# Editing an antibody against small redox-active disulfide protein 2

Our target was small redox-active disulfide protein 2 from Prolixibacteraceae: MEIEVLGPGCVRCRGLDSRVRKAVAELQLDARVTKVEDLTEIMRLGILQTPGLVIDGKVVMSGKLPTYTELKEFLKQYQLENL

We began with this antibody Fv: VH: QVQLPESGPRLVKPSETLSLTCSVSGESISNDTILWTWIRQHPGKGLEWIGNIIYSGLSLYSPSLKTRLTISIDTSKNQFYLRLNSATAADTAVYYCARQREKDLPFVFILTGLDVWGQGTTVTVSS VL: DIVMTQSPLSLPVTPGEPASISCRSSQSLLLFYSLNKLDWYLQKPGQSPQLLIYLASKRFSGVPDRFSGSGSGTYFTLKISRVEAEDVGVYYCMQSLQLELTFGQGTKVEIK

Modelled complex:
């Protein structure tokens, strides 16, 4: 699972990155988490509003900052729907 | 009501530059939830995406056209533009501008369909 | 590139009868929560394309309820429950999973 956290390094973007890394560890997901901060690459990935989250090349969150509980439940559901 | 009229020369000579304007009315081109788009349709053929641009000037181009293509935006005039250098007969088409905008869903703002189109302008590349 | 393939390419219809058009994608258009980044457009003779269906199954504002979309993943269907004379034109599916948009070849619907 390739997870990309998108944004130009703002507080909300760093918050999402931290929550994603924590959720991956807690759920024991086999995932690589990377940052994307280049605005042209963010647009090419289909995100107009940051922070964004892209999993395996698909936009799954944009312009929103979920709670940790919401993010965990989202990642669990995404994994089940994409098996 | 949002409208996207296209304008520009209808006849372009081979090797010259094809230049079109999309004038946006009924909405600000500076809206950060909108992707402004150029589409073309060759005679008797289907629809082909050319490229897009957002209010900041960031743009994506079709790989087949990107070496000749510039899309630009002027927020003070509420317009965006298409410039295609070194025109050939293969560039003869109806050119449309269109918009794609974000939809607010539980976890995501996602880009959805091309919900407003211009009327189209025919450009012929011929000597 | 995501390739979009429509069938049939030509569809003669009788007014009052149902019609169905299919669209296949070379890769899945599914996001989570059953969202599929697939649209349907109609281009009536001499007009610009108009949006009919977005996210595979959602009717755009002002589109009659005789139009419906269904499908998921790589296979999608547009249905017209009772064809009317005003429904003639070329129907296109389009993927928007990538910002590099791609359209199907089109299905020409005409009265026989």
């Amino acid at each position: 699972m390739e997870i990309e956290v998108l944004g130009p390094g703002c507080v909300r973007c760093r918050g999402l990155d931290s929550r994603v890394r924590k959720a991956v560890a807690e759920l024991q997901l086999d995932a690589r988490v990377t940052k994307v901060e280049d605005l042209t690459e963010i647009m090419r990935l289909g995100i107009l509003q940051t922070p964004g989250l892209v999993i395996d090349g698909k936009v799954v969150m944009s312009g929103k900052l979920p709670t940790y509980t919401e993010l965990k439940e989202f990642l669990k559901q995404y994994q089940l729907e994409n098996l | 009501q949002v409208q996207l009229p296209e304008s520009g020369p209808r006849l372009v000579k081979p090797s010259e530059t094809l230049s079109l304007t999309c004038s946006v009315s009924g909405e600000s081109i500076s809206n950060d939830t909108i992707l402004w788009t150029w589409i073309r349709q060759h005679p008797g053929k289907g629809l082909e995406w050319i490229g897009n641009i957002i209010y900041s000037g960031l743009s994506l181009y079709s790989p087949s056209l990107k070496t000749r293509l510039t899309i630009s935006i002027d927020t003070s005039k509420n317009q965006f533009y298409l410039r295609l250098n070194s025109a050939t007969a293969a560039d003869t088409a109806v050119y449309y501008c269109a918009r794609q905008r974000e939809k607010d869903l539980p976890f995501v703002f996602i880009l959805t369909g091309l919900d407003v189109w211009g009327q189209g302008t025919t450009v012929t590349v011929s000597s | 590139d995501i390739v979009m393939t429509q069938s049939p390419l030509s569809l003669p219809v009788t007014p009052g009868e149902p019609a169905s058009i299919s669209c296949r994608s070379s890769q899945s258009l599914l996001l989570f929560y059953s969202l599929n980044k697939l649209d349907w457009y109609l281009q009536k003779p001499g007009q610009s394309p108009q949006l009919l269906i977005y996210l595979a199954s959602k009717r755009f504002s002002g589109v009659p309820d005789r139009f419906s979309g269904s499908g998921s993943g790589t296979y999608f269907t547009l249905k017209i429950s009772r064809v009317e004379a005003e429904d003639v034109g070329v129907y296109y599916c389009m993927q928007s999973l990538q910002l590099e948009l791609t359209f199907g070849q089109g299905t020409k619907v005409e009265i026989k």

The site spanned a helix bearing Leu39, Thr40, Met43 and Arg44, a loop with Gly46, Leu48 and Gln49, and a strand and loop from Lys58 to Lys64, with helical Phe74 and Tyr78 alongside. Binder residues carry H: or L: for the heavy or light chain, numbered sequentially along each, and unprefixed residues are the target's.

All structures and outcomes were computed, and none was confirmed by experiment. Each trial edited the best design so far, the parent, and only improvements were carried forward.

## Trial 1: H:Thr33

We began with asparagine in place of H:Thr33, in CDR-H1. The starting design had no reliable pose from which to read contacts. Benchmarked against it, the variant ranked higher for predicted binding and became the parent. H:Asn33 only grazed Gln49, too little to explain the gain.

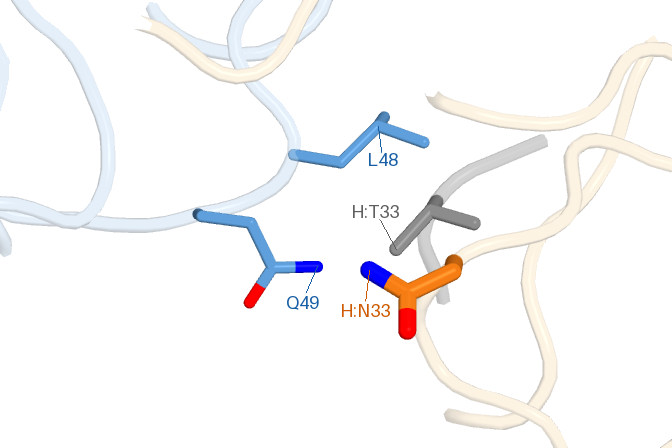
Asparagine in place of H:Thr33 near Leu48 and Gln49, with the old side chain gray, the new one orange and target residues blue. Here and below, any dashes link polar atoms that lie close in one sampled model; the description keeps to bonds found in a majority of the models.

## Trial 2: H:Leu35

Next came arginine in place of H:Leu35, a CDR-H1 residue that brushed Met43 and Leu48. This binder fell far short of the parent in predicted binding. It had no dependable pose, perhaps because a long, charged side chain suited those nonpolar neighbours poorly.

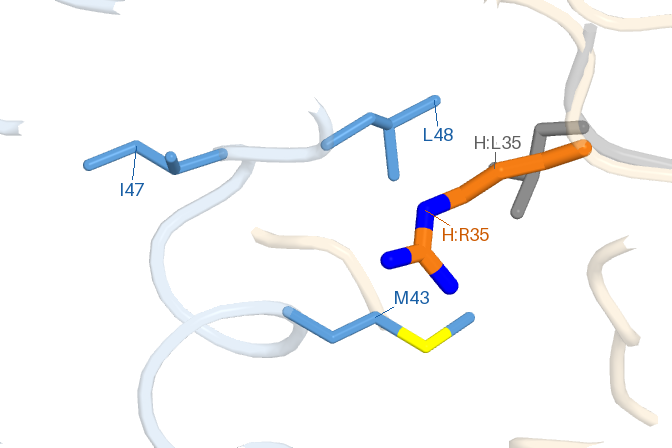
Arginine in place of H:Leu35, laid onto the parent's pose near Met43 and Leu48.

## Trial 3: H:Ser59

In CDR-H2 we tried alanine in place of H:Ser59, which lightly touched Met43. The variant was predicted to engage the target less strongly than the parent did. Alanine kept that faint contact, but L:Phe32 lost its packing against Tyr78. Nothing local explained that distant change.

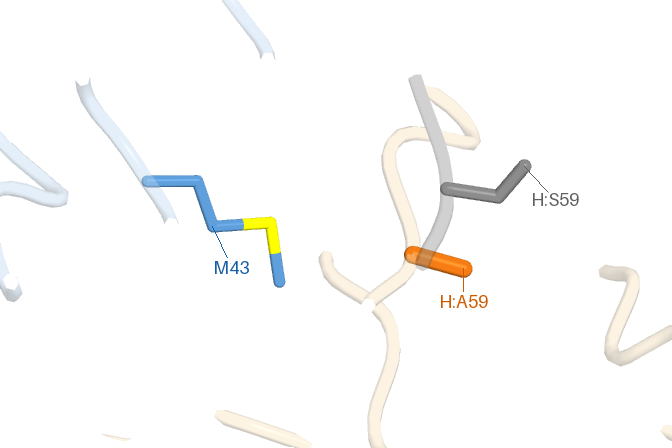
Alanine in place of H:Ser59, beside Met43.

## Trial 4: H:Leu58

One position earlier, we put tryptophan in place of H:Leu58, which rested against Leu39 and Met43. The prediction flagged a possible large loss of affinity. No reliable pose emerged, suggesting that the double ring was too bulky for this helix face.

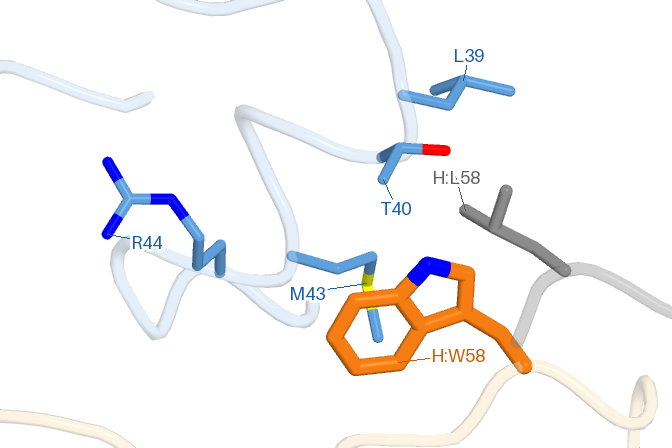
Tryptophan in place of H:Leu58, with Leu39, Thr40, Met43 and Arg44.

## Trial 5: L:Leu99

In CDR-L3 we tried aspartate in place of L:Leu99, which packed against Met43 and Gly46. Against the parent, the variant ranked far lower for predicted binding. Its placement became uncertain. A carboxylate probably fitted badly against methionine and the backbone at the helix's end.

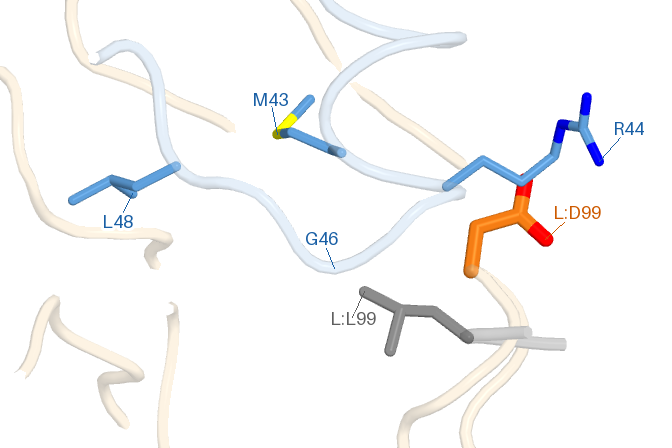
Aspartate in place of L:Leu99, with Met43, Arg44, Gly46 and Leu48.

## Trial 6: H:Phe109

In CDR-H3 we put aspartate in place of H:Phe109. That residue lay against Gln49, Gly63 and Lys64 and hydrogen-bonded twice with Ser62, once backbone to backbone. This binder badly underperformed the parent in predicted binding and had no trustworthy pose. Aspartate could not replace the ring's broad surface, which may also have held those bonds in register.

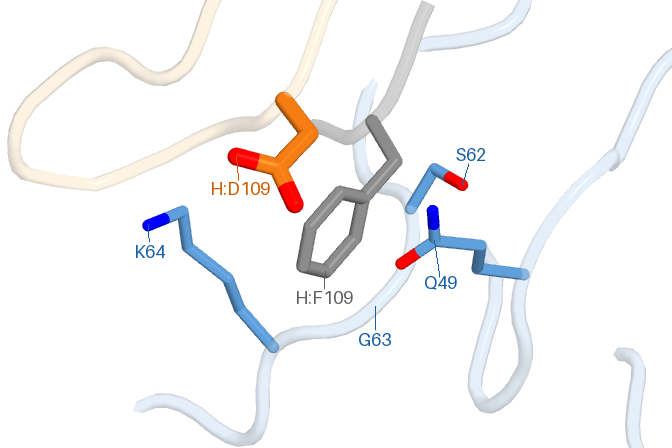
Aspartate in place of H:Phe109, with Gln49, Ser62, Gly63 and Lys64.

## Trial 7: H:Leu111

In the same loop came phenylalanine in place of H:Leu111, which packed against Leu48. The variant was predicted to engage the target far less strongly than the parent did, and no clear pose emerged. Both side chains are hydrophobic, so size or shape was the likely problem.

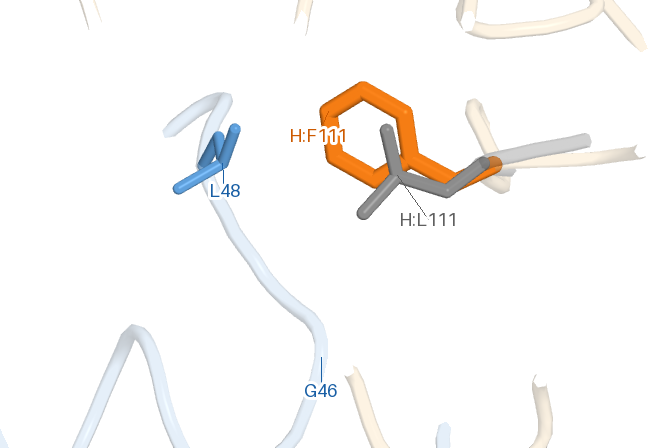
Phenylalanine in place of H:Leu111, near Gly46 and Leu48.

## Trial 8: L:Leu99

We then tried glycine in place of L:Leu99, removing the side chain that lay against Met43 and Gly46. The prediction flagged a possible large gain in affinity, and this became the parent.

L:Gly99 formed a backbone-to-backbone hydrogen bond with Arg44, and H:Leu111 gained packing against Gly46. Glycine is small and flexible, so it probably let the loop approach more closely than leucine or aspartate could.

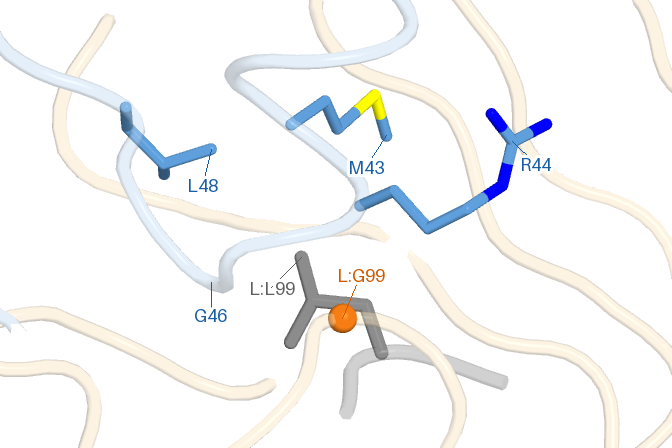
Glycine in place of L:Leu99, with Met43, Arg44, Gly46 and Leu48.

## Trial 9: H:Leu58

Next was isoleucine in place of H:Leu58, which now packed against Leu39, Thr40 and Met43. Variant and parent ranked about equally for predicted binding, so leucine stayed. Isoleucine kept all three contacts, while H:Leu35 and H:Ile54 gained packing against Met43. Given the tryptophan result, this spot apparently suited medium-sized aliphatic side chains.

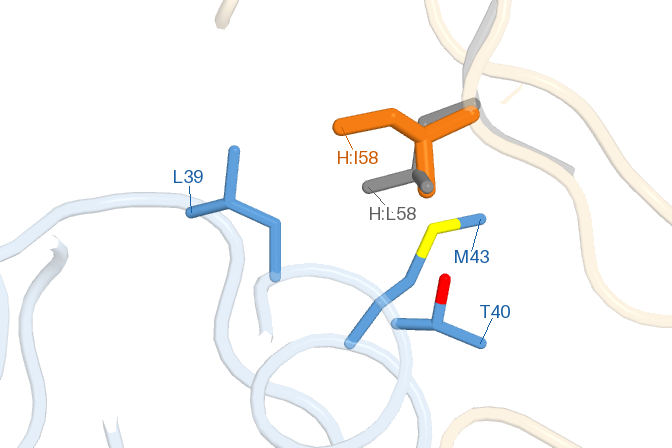
Isoleucine in place of H:Leu58, with Leu39, Thr40 and Met43.

## Trial 10: H:Asp104

In CDR-H3 we put phenylalanine in place of H:Asp104, which formed a salt bridge with Lys64. This binder fell well behind the parent in predicted binding.

The ring found no steady partner. H:Ile54 also lost Leu48, L:Phe32 lost Lys58, and L:Tyr33 lost its hydrogen bond to the Val60 backbone. The charge pair may therefore have helped position both chains.

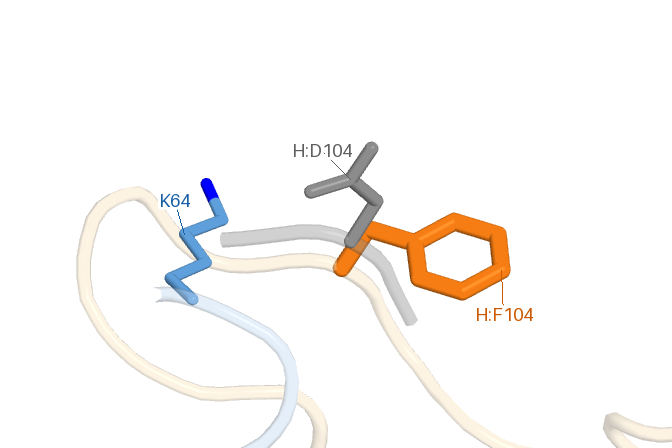
Phenylalanine in place of H:Asp104, beside Lys64.

## Trial 11: H:Ser59

On the current parent we retried alanine in place of H:Ser59, which still just reached Met43. The variant was predicted to engage the target about as strongly as the parent did, so serine stayed. Alanine grazed Met43 too, and the earlier penalty seemed to depend on the surrounding design.

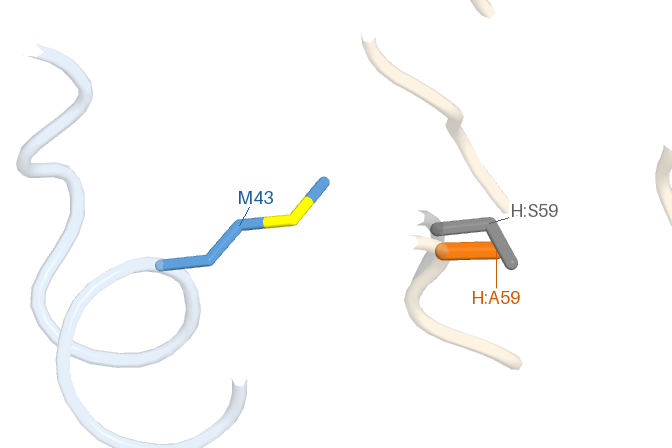
Alanine in place of H:Ser59, beside Met43.

## Trial 12: H:Val108

In CDR-H3 we tried leucine in place of H:Val108, which packed against Met61. The prediction flagged a possible affinity gain, and the variant became the parent.

H:Leu108 reached both Met61 and Ser62. Elsewhere, L:Leu31 gained packing against Lys58, while H:Leu111 lost Gly46. The longer side chain probably covered the strand more fully.

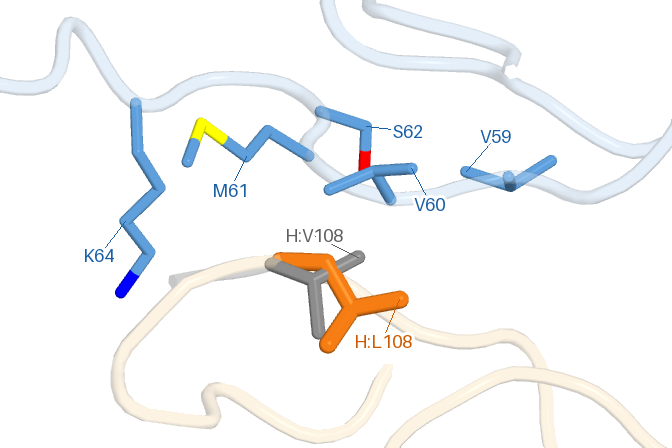
Leucine in place of H:Val108, with Val59, Val60, Met61, Ser62 and Lys64.

## Trial 13: L:Gly99

Then came aspartate in place of L:Gly99, whose backbone bonded to that of Arg44. The variant ranked far below the parent for predicted binding and lacked a credible pose. Even with an arginine nearby, aspartate had now fared poorly twice, consistent with a tight backbone approach that left little room for charge.

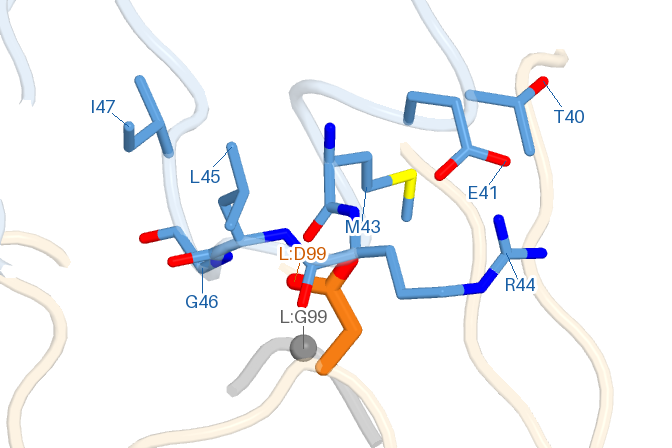
Aspartate in place of L:Gly99, laid onto the parent's pose near Met43, Arg44 and Gly46.

## Trial 14: H:Ser59

We returned to alanine in place of H:Ser59, which now brushed Thr40 and Met43. This binder roughly matched the parent in predicted binding and was not kept. Only the light touch on Met43 remained, suggesting that the hydroxyl contributed little here.

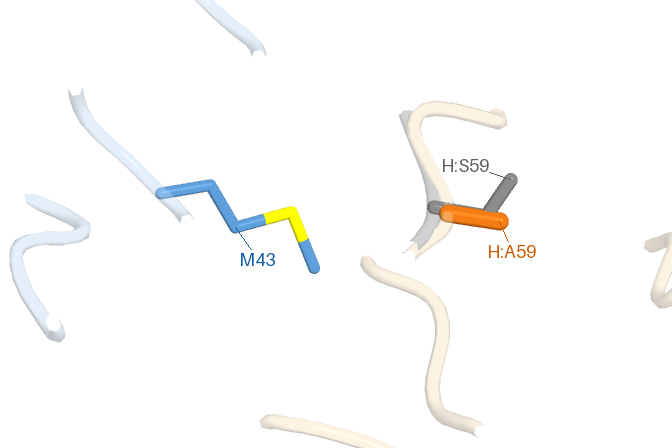
Alanine in place of H:Ser59, beside Met43.

## Trial 15: L:Glu100

In CDR-L3 we put aspartate in place of L:Glu100, which had no steady target contact. The variant was predicted to engage the target about as strongly as the parent did, so glutamate stayed. L:Asp100 grazed Arg44 without forming a salt bridge, apparently too little to matter.

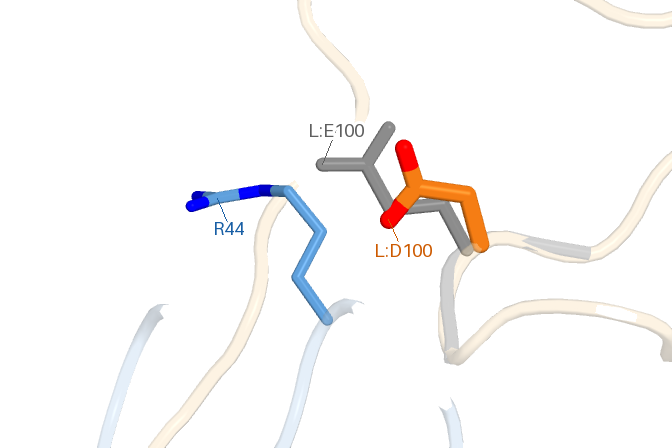
Aspartate in place of L:Glu100, beside Arg44.

## Trial 16: H:Leu105

In CDR-H3 we tried lysine in place of H:Leu105, whose backbone hydrogen-bonded to Lys64. The prediction flagged a possible large affinity loss, and the pose became unreliable. Lysine has the same backbone groups, so the lost bond had no direct explanation. The charged side chain may have unsettled the loop.

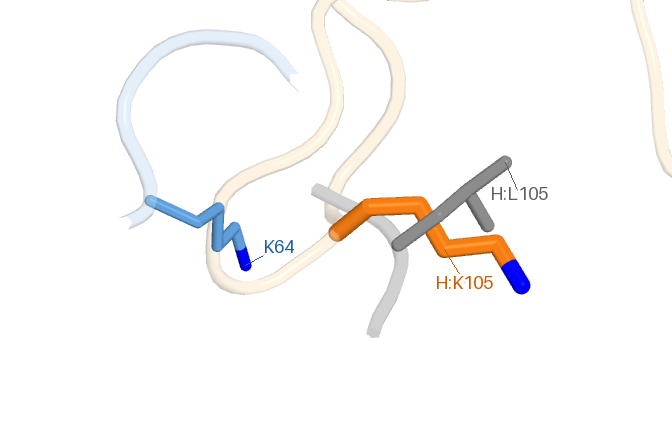
Lysine in place of H:Leu105, laid onto the parent's pose near Lys64.

## Trial 17: H:Leu105

We also tried aspartate in place of H:Leu105, the same backbone partner of Lys64. Compared with the parent, it ranked far lower for predicted binding, with no dependable pose. Since both charges fared poorly, repulsion from Lys64 could not be the whole story. Leucine's nonpolar side chain may have supported the loop's shape.

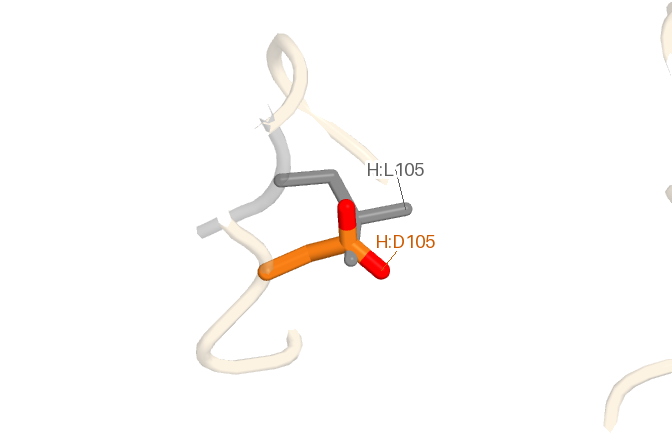
Aspartate in place of H:Leu105, laid onto the parent's pose, with no target residue close enough to draw.

## Trial 18: L:Tyr33

In CDR-L1 we put isoleucine in place of L:Tyr33, which hydrogen-bonded to the Val60 backbone. This binder underperformed the parent in predicted binding. Isoleucine made no steady contact, and L:Leu31 lost its packing against Lys58. Tyrosine's reach and hydroxyl probably helped hold this loop to the strand.

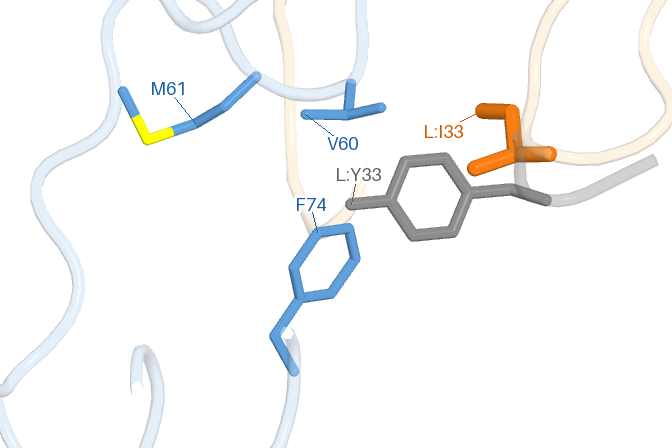
Isoleucine in place of L:Tyr33, with Val60, Met61 and Phe74.

## What the predictions favored

The best design came from trial 12 and carried H:Asn33, L:Gly99 and H:Leu108. It had a confident modelled interface and ranked far above the start for predicted binding.

Its sequence was: VH: QVQLPESGPRLVKPSETLSLTCSVSGESISNDNILWTWIRQHPGKGLEWIGNIIYSGLSLYSPSLKTRLTISIDTSKNQFYLRLNSATAADTAVYYCARQREKDLPFLFILTGLDVWGQGTTVTVSS VL: DIVMTQSPLSLPVTPGEPASISCRSSQSLLLFYSLNKLDWYLQKPGQSPQLLIYLASKRFSGVPDRFSGSGSGTYFTLKISRVEAEDVGVYYCMQSLQGELTFGQGTKVEIK

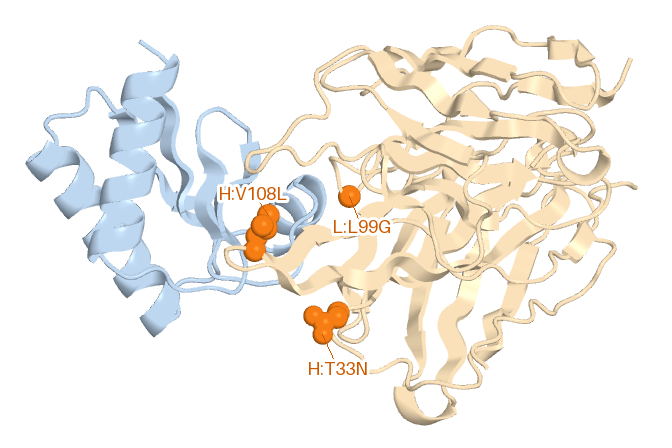
The final complex, with the target pale blue, the binder pale orange and side chains that differ from the start as orange spheres.

Along the helix and following loop, the predictions favored moderate aliphatic side chains: leucine or isoleucine at H:58 against Leu39, Thr40 and Met43, and H:Leu35 and H:Leu111 against Leu48. They favored glycine at L:99, backbone to backbone with Arg44, and asparagine over threonine at H:33.

Along the strand and its loop, they favored H:Leu108 over Met61 and Ser62, the H:Phe109 ring against Gln49, Gly63 and Lys64, and the L:Tyr33 hydrogen bond to Val60. At Lys64 they favored acidic H:Asp104, with nonpolar H:Leu105 beside it. L:Phe32 also packed broadly against Lys58, Val59, Val60, Phe74 and Tyr78, though it was never edited.

The predictions argued against large aromatics at H:58 and H:111, against charge at H:35, H:105, H:109 and L:99, and against trading the polar bonds of H:Asp104 or L:Tyr33 for hydrophobic side chains.